# Substitutions in a nanobody against a CheY-like protein

The target is a CheY-like chemotaxis protein from Flavobacterium.

Target sequence: MITSNYFRSNYPNDIFNMYSKSIILVEDDSDDRELFCLIVHEMPSAIECIEFSNGKDAFDYLKTTDKLPDIIFTDLDMHLMSGEEFIIELKKEGRTKDIPVYIYTTPFMFGHTSDIIKSSVTGCVFKNSDFNDFENGLKTVLQEHYGSSKEPS

Starting nanobody, numbered sequentially along the chain: QVQLVESGGGLVQAGDSLRLSCAASGLTIGLLDMGWFRQAPGREREFVASISRGGTTKYGTDSVKGRFAISRDNAKNTMYLQMNSLKPEDTAVYYCAALRQVTPAVIRFYWGQGTQVTVSS

Modelled complex:
């Protein structure tokens, strides 16, 4: 029963990273990434929040990873590969084209986003919202994708 | 389980009229902002018309204003696009779309598969 992990099991964090659920966030602002992933970790189930600061690194990871994320959230205004370029590349690739994508942006940037990009994504989460609105909105998206079936993963 | 299904497309001659329908299931259209987009071969998808949940309508380019009319029948859960005085440049696949404000911070998009409209000269 108690093995080499006994010492660590006295701490709540002795949990193996047994994440069966994961999301990707692509956002170059570190404060925005921290806030976003804090909210993800408040969900009742354990969801891995995999962060990238640019679309190129995120896309390179997605091309080689054995485990695809359940959802991708991406900002549009990023260096190295814009969020629109990133979305276009995701939808070209057979292994990633069906992953739900949410744009994570401001209402202003959303209003200037092309109709092709809007038709390629599942929705949008606004980051300039009031914190309570943003928190509730992101939790609602995650619950829609994870909570409706209550299936173990 | 959410579906938008377009119908009413076809081949017509310049000057003709067509009425497109978009039937929704899994959504109540009276609670949604909805619209029509079109895409001609080799071109980007373009906004045609929209109707807000409150009934406010908007139209895209000058070429559609006054010729096209968007409407909706909440009892039938169906949106329409009446297209009059059709021109060859209106030839495109027409898509219906719905935008659902899920929360103050979250929007969901829903798209139909499209219906072909072909206008011969």
């Amino acid at each position: 029963m108690i093995t080499s992990n006994y010492f660590r099991s006295n701490y709540p964090n002795d949990i193996f990273n047994m994440y069966s659920k994961s999301i990707i966030l692509v956002e170059d602002d570190s404060d925005d990434r921290e806030l976003f992933c804090l909210i993800v970790h408040e969900m009742p189930s354990a969801i891995e929040c995999i962060e990238f600061s640019n679309g190129k690194d995120a896309f390179d990871y997605l091309k080689t990873t054995d485990k695809l994320p359940d959802i991708i959230f991406t900002d549009l205004d990023m260096h190295l590969m814009s969020g629109e370029e990133f979305i276009i590349e995701l939808k070209k690739e057979g292994r990633t084209k069906d992953i739900p994508v949410y744009i994570y942006t401001t209402p202003f940037m959303f209003g200037h986003t092309s109709d092709i990009i809007k038709s390629s994504v599942t929705g949008c989460v606004f980051k300039n919202s009031d914190f309570n609105d943003f928190e509730n909105g992101l939790k609602t998206v995650l619950q829609e994708h994870y909570g409706s079936s209550k299936e173990p993963s | 389980q959410v579906q938008l299904v377009e119908s009413g497309g076809g081949l017509v001659q310049a000057g003709d009229s067509l009425r497109l329908s978009c039937a929704a299931s899994g959504l109540t259209i009276g609670l949604l902002d909805m619209g029509w987009f079109r895409q001609a071969p080799g071109r980007e998808r373009e906004f045609v018309a929209s109707i807000s949940r409150g009934g406010t309508t908007k139209y895209g380019t000058d070429s559609v204003k006054g010729r096209f009319a968007i409407s909706r029948d909440n009892a039938k859960n169906t949106m329409y696009l009446q297209m009059n005085s059709l021109k060859p440049e209106d030839t495109a696949v027409y898509y219906c779309a719905a935008l659902r404000q899920v929360t103050p911070a979250v929007i969901r998009f829903y798209w139909g598969q499209g219906t072909q409209v072909t206008v011969s000269s």

All structures and binding outcomes here are computed predictions, not laboratory measurements.

## 1. Position 29

The first candidate changes isoleucine 29 to proline in CDR1 and is predicted to bind better, becoming the baseline. Neither residue keeps contact with the target, so the cause is unclear. Elsewhere, binder Phe37 now meets target Ile116, and binder Lys58 gains a salt bridge to target Asp115.

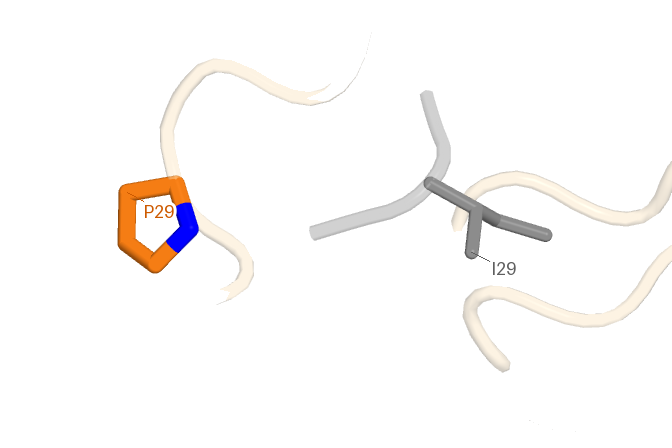
Isoleucine 29 (gray) to proline (orange), with the old binder overlaid on the new pose and no target residue (otherwise blue) near enough to draw. Throughout, dashed lines are the polar contacts of just the one model drawn; the text counts only contacts that most of the models share.

## 2. Position 105

Changing alanine 105 to serine in CDR3 leaves predicted binding about the same. The backbone hydrogen bond to target Phe126 persists, while contact with target Asp133 becomes a hydrogen bond to its backbone. A small polar group seems tolerated, but the baseline keeps alanine.

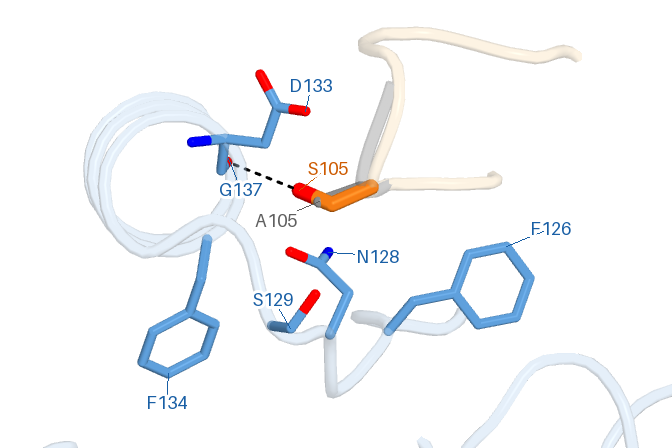
Alanine 105 to serine, beside target Phe126 and Asp133.

## 3. Position 107

The calculation is essentially indifferent to isoleucine 107 to leucine. Both residues rest against target Phe110 and Phe126 and share a backbone hydrogen bond with target Cys124. These equally sized aliphatic side chains appear interchangeable, and isoleucine stays.

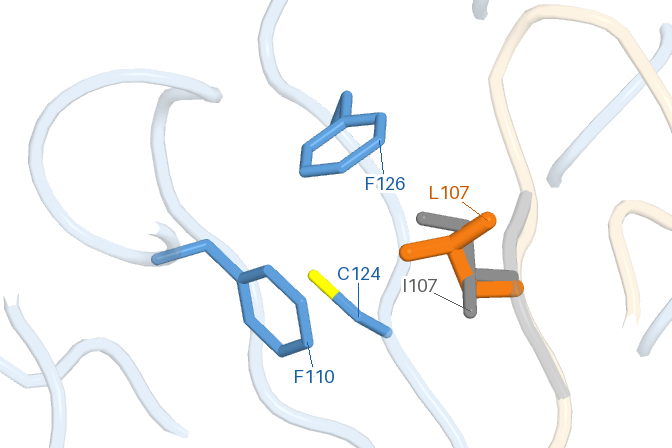
Isoleucine 107 to leucine, with target Phe110, Cys124 and Phe126.

## 4. Positions 105 and 109

Alanine 105 to aspartate with phenylalanine 109 to tryptophan is predicted to destabilize the complex, and both are dropped. Binder Asp105 gains hydrogen bonds to target Asn128 and the Phe134 backbone, but its negative charge near target Asp133 may outweigh them. Binder Trp109 leaves target Phe110, Val121 and Gly123 to lie against Lys118 and Ser119.

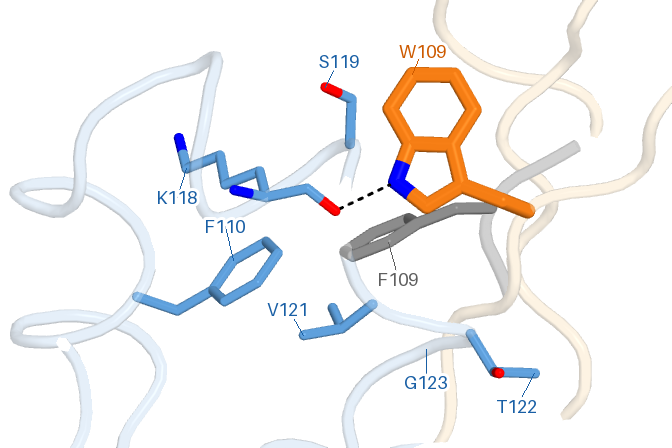
Phenylalanine 109 to tryptophan, near target Phe110, Lys118 and Ser119.

## 5. Positions 107 and 109

Pairing isoleucine 107 to leucine with phenylalanine 109 to tryptophan makes little predicted difference, so the baseline stands. Leucine preserves its predecessor's contacts, and tryptophan again shifts, hydrogen bonding to the backbone of target Lys118. Its tolerance here suggests that aspartate is the previous candidate's liability.

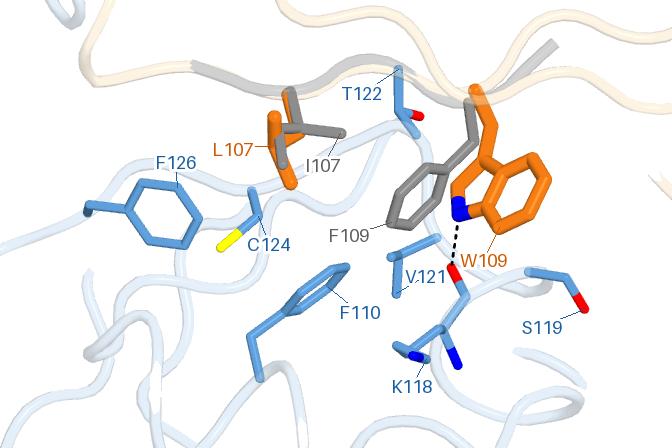
Isoleucine 107 to leucine and phenylalanine 109 to tryptophan, with target Phe110, Lys118 and Phe126.

## 6. Positions 104, 108 and 109

This candidate combines proline 104 to threonine, arginine 108 to leucine and phenylalanine 109 to tyrosine, and is disfavored by the calculation. Binder Leu108 still touches target Tyr102 but cannot make arginine's salt bridge to target Glu144 or its side-chain hydrogen bond to the Thr122 backbone. That loss is a plausible cause, though not isolated, since threonine adds a hydrogen bond to target Asp133 and tyrosine retains most of phenylalanine's contacts. None is kept.

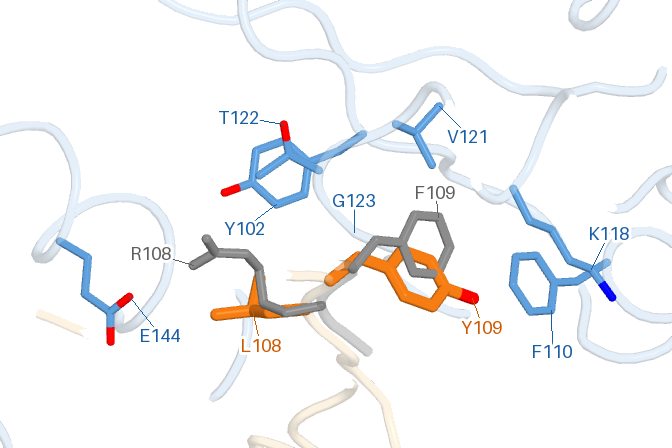
Arginine 108 to leucine and phenylalanine 109 to tyrosine, with target Tyr102, Thr122 and Glu144.

## 7. Position 107

With isoleucine 107 to phenylalanine, the nanobody is predicted to bind worse. The ring keeps contact with target Phe126 and the backbone stays bonded to target Cys124, but contact with target Phe110 disappears. A rigid aromatic group may fit less well than an aliphatic one, and isoleucine remains.

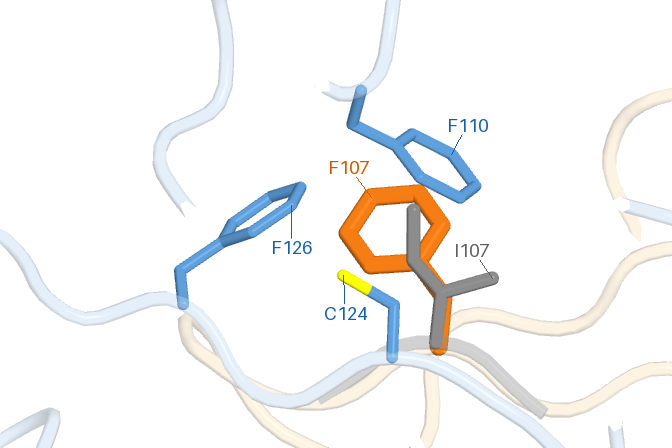
Isoleucine 107 to phenylalanine, beside target Phe110, Cys124 and Phe126.

## 8. Position 103

Threonine 103 to histidine is disfavored by the calculation and set aside. Threonine sits against Gly137 and Thr140 on a target helix, whereas histidine touches Asp133, Asn136 and Gly137. Those new contacts apparently do not compensate for leaving target Thr140.

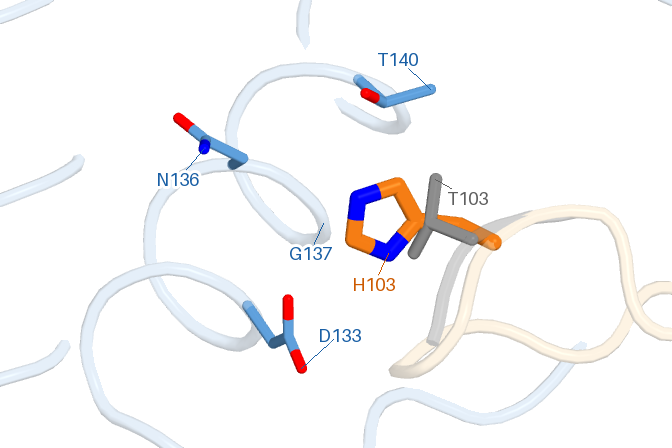
Threonine 103 to histidine, with target Asp133, Asn136, Gly137 and Thr140.

## 9. Positions 101, 103 and 106

Together, glutamine 101 to tryptophan, threonine 103 to histidine and valine 106 to leucine are predicted to bind far worse, and none is retained. Tryptophan firms up a glancing contact with target Phe126, while histidine again leaves target Thr140. Binder Leu106 keeps target Val141 but trades Gly137 for Tyr102 and Thr140. The penalty exceeds histidine's alone, perhaps because additional bulk unsettles the loop against the helix.

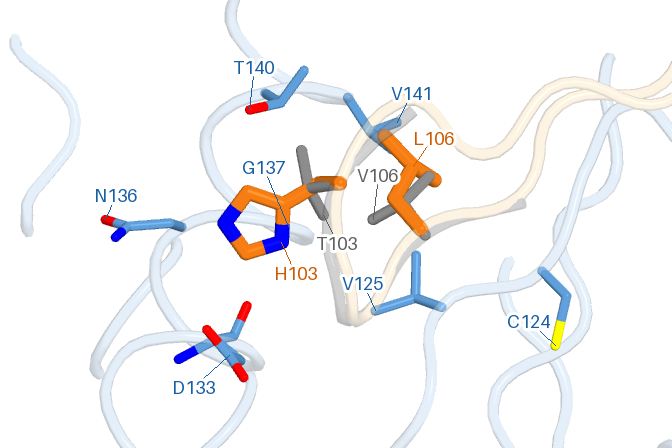
Threonine 103 to histidine and valine 106 to leucine, near target Gly137, Thr140 and Val141.

## 10. Positions 106 and 108

Valine 106 to threonine plus arginine 108 to lysine is predicted to destabilize the complex, leaving the baseline unchanged. Threonine hydrogen bonds to the backbone of target Gly137 but gives up hydrophobic contact with Val141. Lysine preserves the salt bridge to target Glu144 yet loses Tyr102 and Thr122. Either seemingly conservative substitution could be responsible.

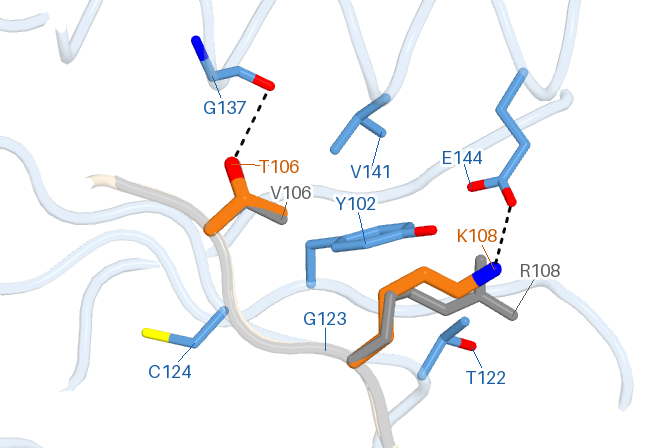
Valine 106 to threonine and arginine 108 to lysine, with target Thr122, Gly137, Val141 and Glu144.

## 11. Position 103

The candidate carrying threonine 103 to tryptophan is predicted to bind worse. Like histidine, tryptophan touches target Asn136 and Gly137 but misses Thr140. Rings seem poorly suited to this helix surface, and threonine stays.

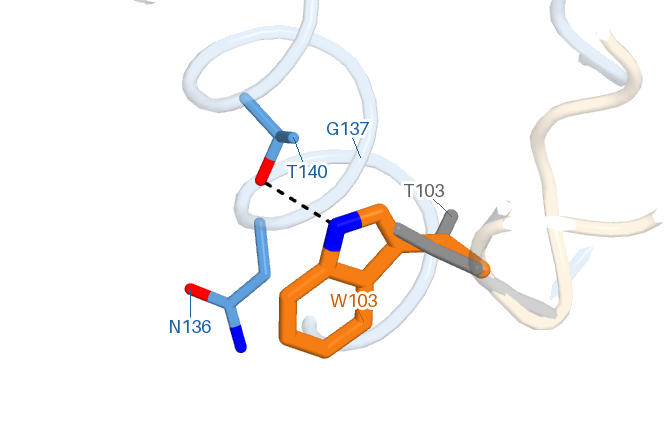
Threonine 103 to tryptophan, beside target Asn136, Gly137 and Thr140.

## 12. Position 105

Alanine 105 to leucine is disfavored by the calculation and discarded. Leucine adds side-chain contacts with target Phe126 and Phe134, but binder Thr103, Pro104 and Ile107 lose target Gly137, Asp133 and Phe110, respectively. Accommodating a larger residue seems to displace its neighbors.

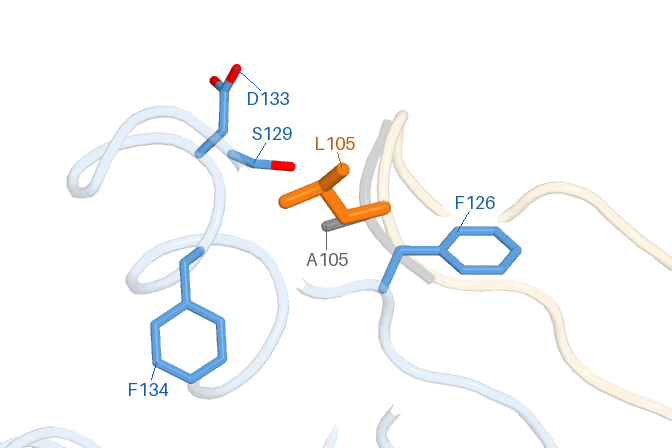
Alanine 105 to leucine, with target Phe126, Asp133 and Phe134.

## 13. Positions 105 and 107

Combining alanine 105 to tyrosine with isoleucine 107 to valine is predicted to destabilize the complex, so neither carries forward. Valine retains isoleucine's partners, and tyrosine hydrogen bonds to target Asp133. However, binder Thr103 and Pro104 lose the same contacts as in the previous candidate, again suggesting too much bulk at position 105.

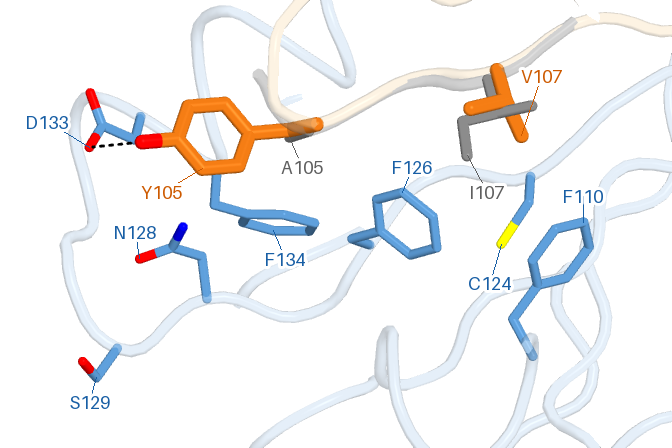
Alanine 105 to tyrosine and isoleucine 107 to valine, near target Phe110, Phe126 and Asp133.

## 14. Positions 29, 53 and 109

Proline 29 to phenylalanine, arginine 53 to tryptophan and phenylalanine 109 to valine are jointly favored by the calculation, and all enter the baseline. Binder positions 29 and 53 have no lasting target contact before or after. Valine keeps target Val121 and the backbone hydrogen bond to Thr122 while releasing Phe110, Lys118 and Gly123. Binder Leu99 now reaches target Phe110, possibly using the vacated space, but no single substitution can be credited.

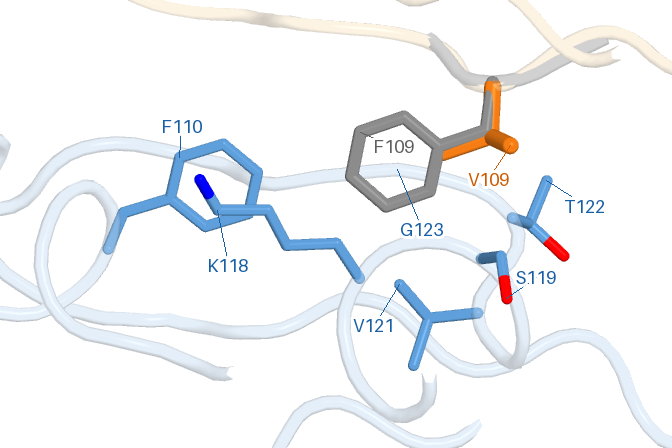
Phenylalanine 109 to valine, with target Phe110, Val121 and Thr122.

## 15. Position 108

Arginine 108 to alanine is predicted to destabilize the complex severely, and the calculation cannot place this candidate reliably. Alanine lacks the reach and charge with which arginine engages target Tyr102, Thr122 and Glu144. Arginine probably anchors the loop, and it stays.

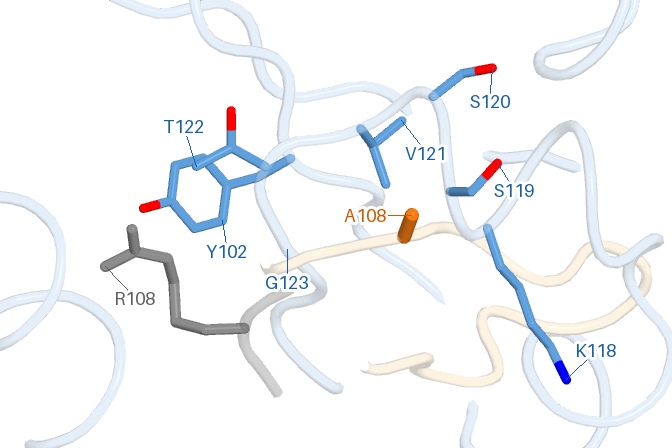
Arginine 108 to alanine, overlaid on the baseline pose near target Tyr102 and Thr122.

## 16. Positions 103, 105 and 106

A candidate with threonine 103 to isoleucine, alanine 105 to tyrosine and valine 106 to leucine is strongly disfavored by the calculation and dropped. Isoleucine only grazes the target helix, tyrosine hydrogen bonds to target Asn128, and leucine again leaves target Gly137. Binder Arg108 also loses its hydrogen bond to target Thr122, suggesting that the combined bulk disturbs the loop.

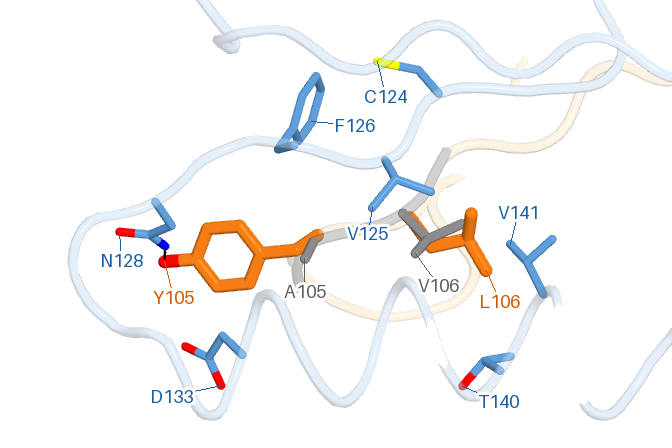
Alanine 105 to tyrosine and valine 106 to leucine, with target Phe126, Asn128, Thr140 and Val141.

## 17. Positions 50 and 99

Serine 50 to arginine with leucine 99 to tryptophan is predicted to stabilize the complex, and both are kept. In CDR2, arginine turns a marginal contact with target Asp115 into a salt bridge, despite the nearby positive charge of target Lys118. In CDR3, tryptophan retains target Phe110, spreads over Lys118 and Ser119, and hydrogen bonds to the Lys118 backbone. Both plausibly help, but their contributions are not separated.

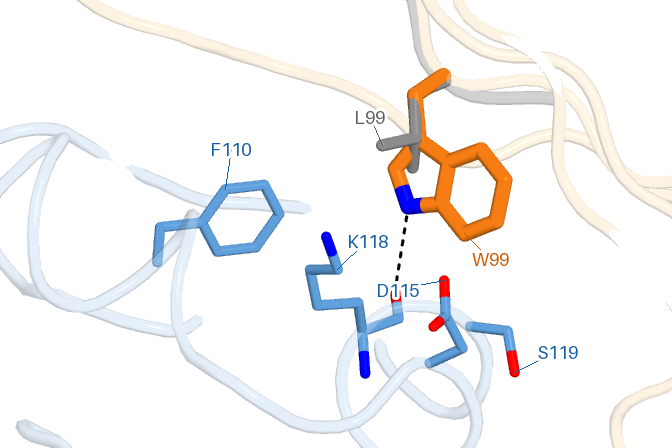
Leucine 99 to tryptophan, beside target Phe110, Asp115, Lys118 and Ser119.

## What this target wants from a binder

Candidate 17 is the best overall and is predicted to bind far better than the starting nanobody, from which it differs by Phe29, Arg50, Trp53, Trp99 and Val109.

Final sequence: QVQLVESGGGLVQAGDSLRLSCAASGLTFGLLDMGWFRQAPGREREFVARISWGGTTKYGTDSVKGRFAISRDNAKNTMYLQMNSLKPEDTAVYYCAAWRQVTPAVIRVYWGQGTQVTVSS

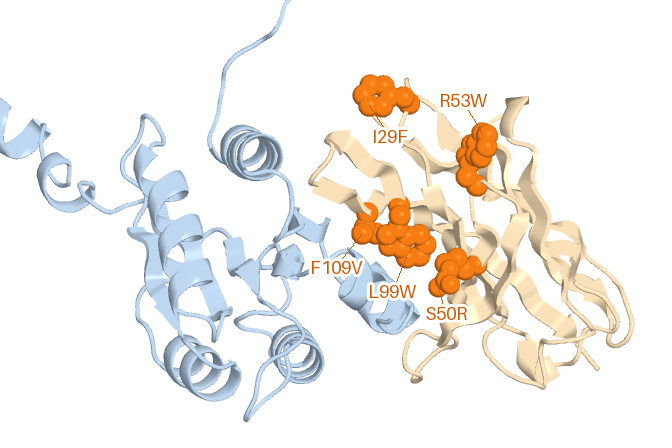
The final complex, with the target pale blue, the binder pale orange and side chains that differ from the start as orange spheres.

The predictions favor a CDR3 whose backbone at positions 105, 107 and 109 hydrogen bonds to target Phe126, Cys124 and Thr122. Along this loop they prefer threonine at 103, alanine or serine at 105, and isoleucine or leucine at 107. Arginine at 108 appears especially important, engaging target Tyr102, Thr122 and Glu144 at once. Valine looks safest at 106, although its replacements occur only in combinations, while 109 accommodates varied hydrophobic sizes.

Around target Asp115 to Ser119, the favored design supplies aromatic framework residues Phe37, Phe47 and Trp111, together with CDR3 Trp99. Binder Arg50 and Lys58 complement the negative charge of target Asp115.

The predictions argue against rings at binder positions 103 and 107, bulk at 105, removing Arg108, and probably negative charge near target Asp133. They suggest judging each new contact alongside what the neighboring residues lose.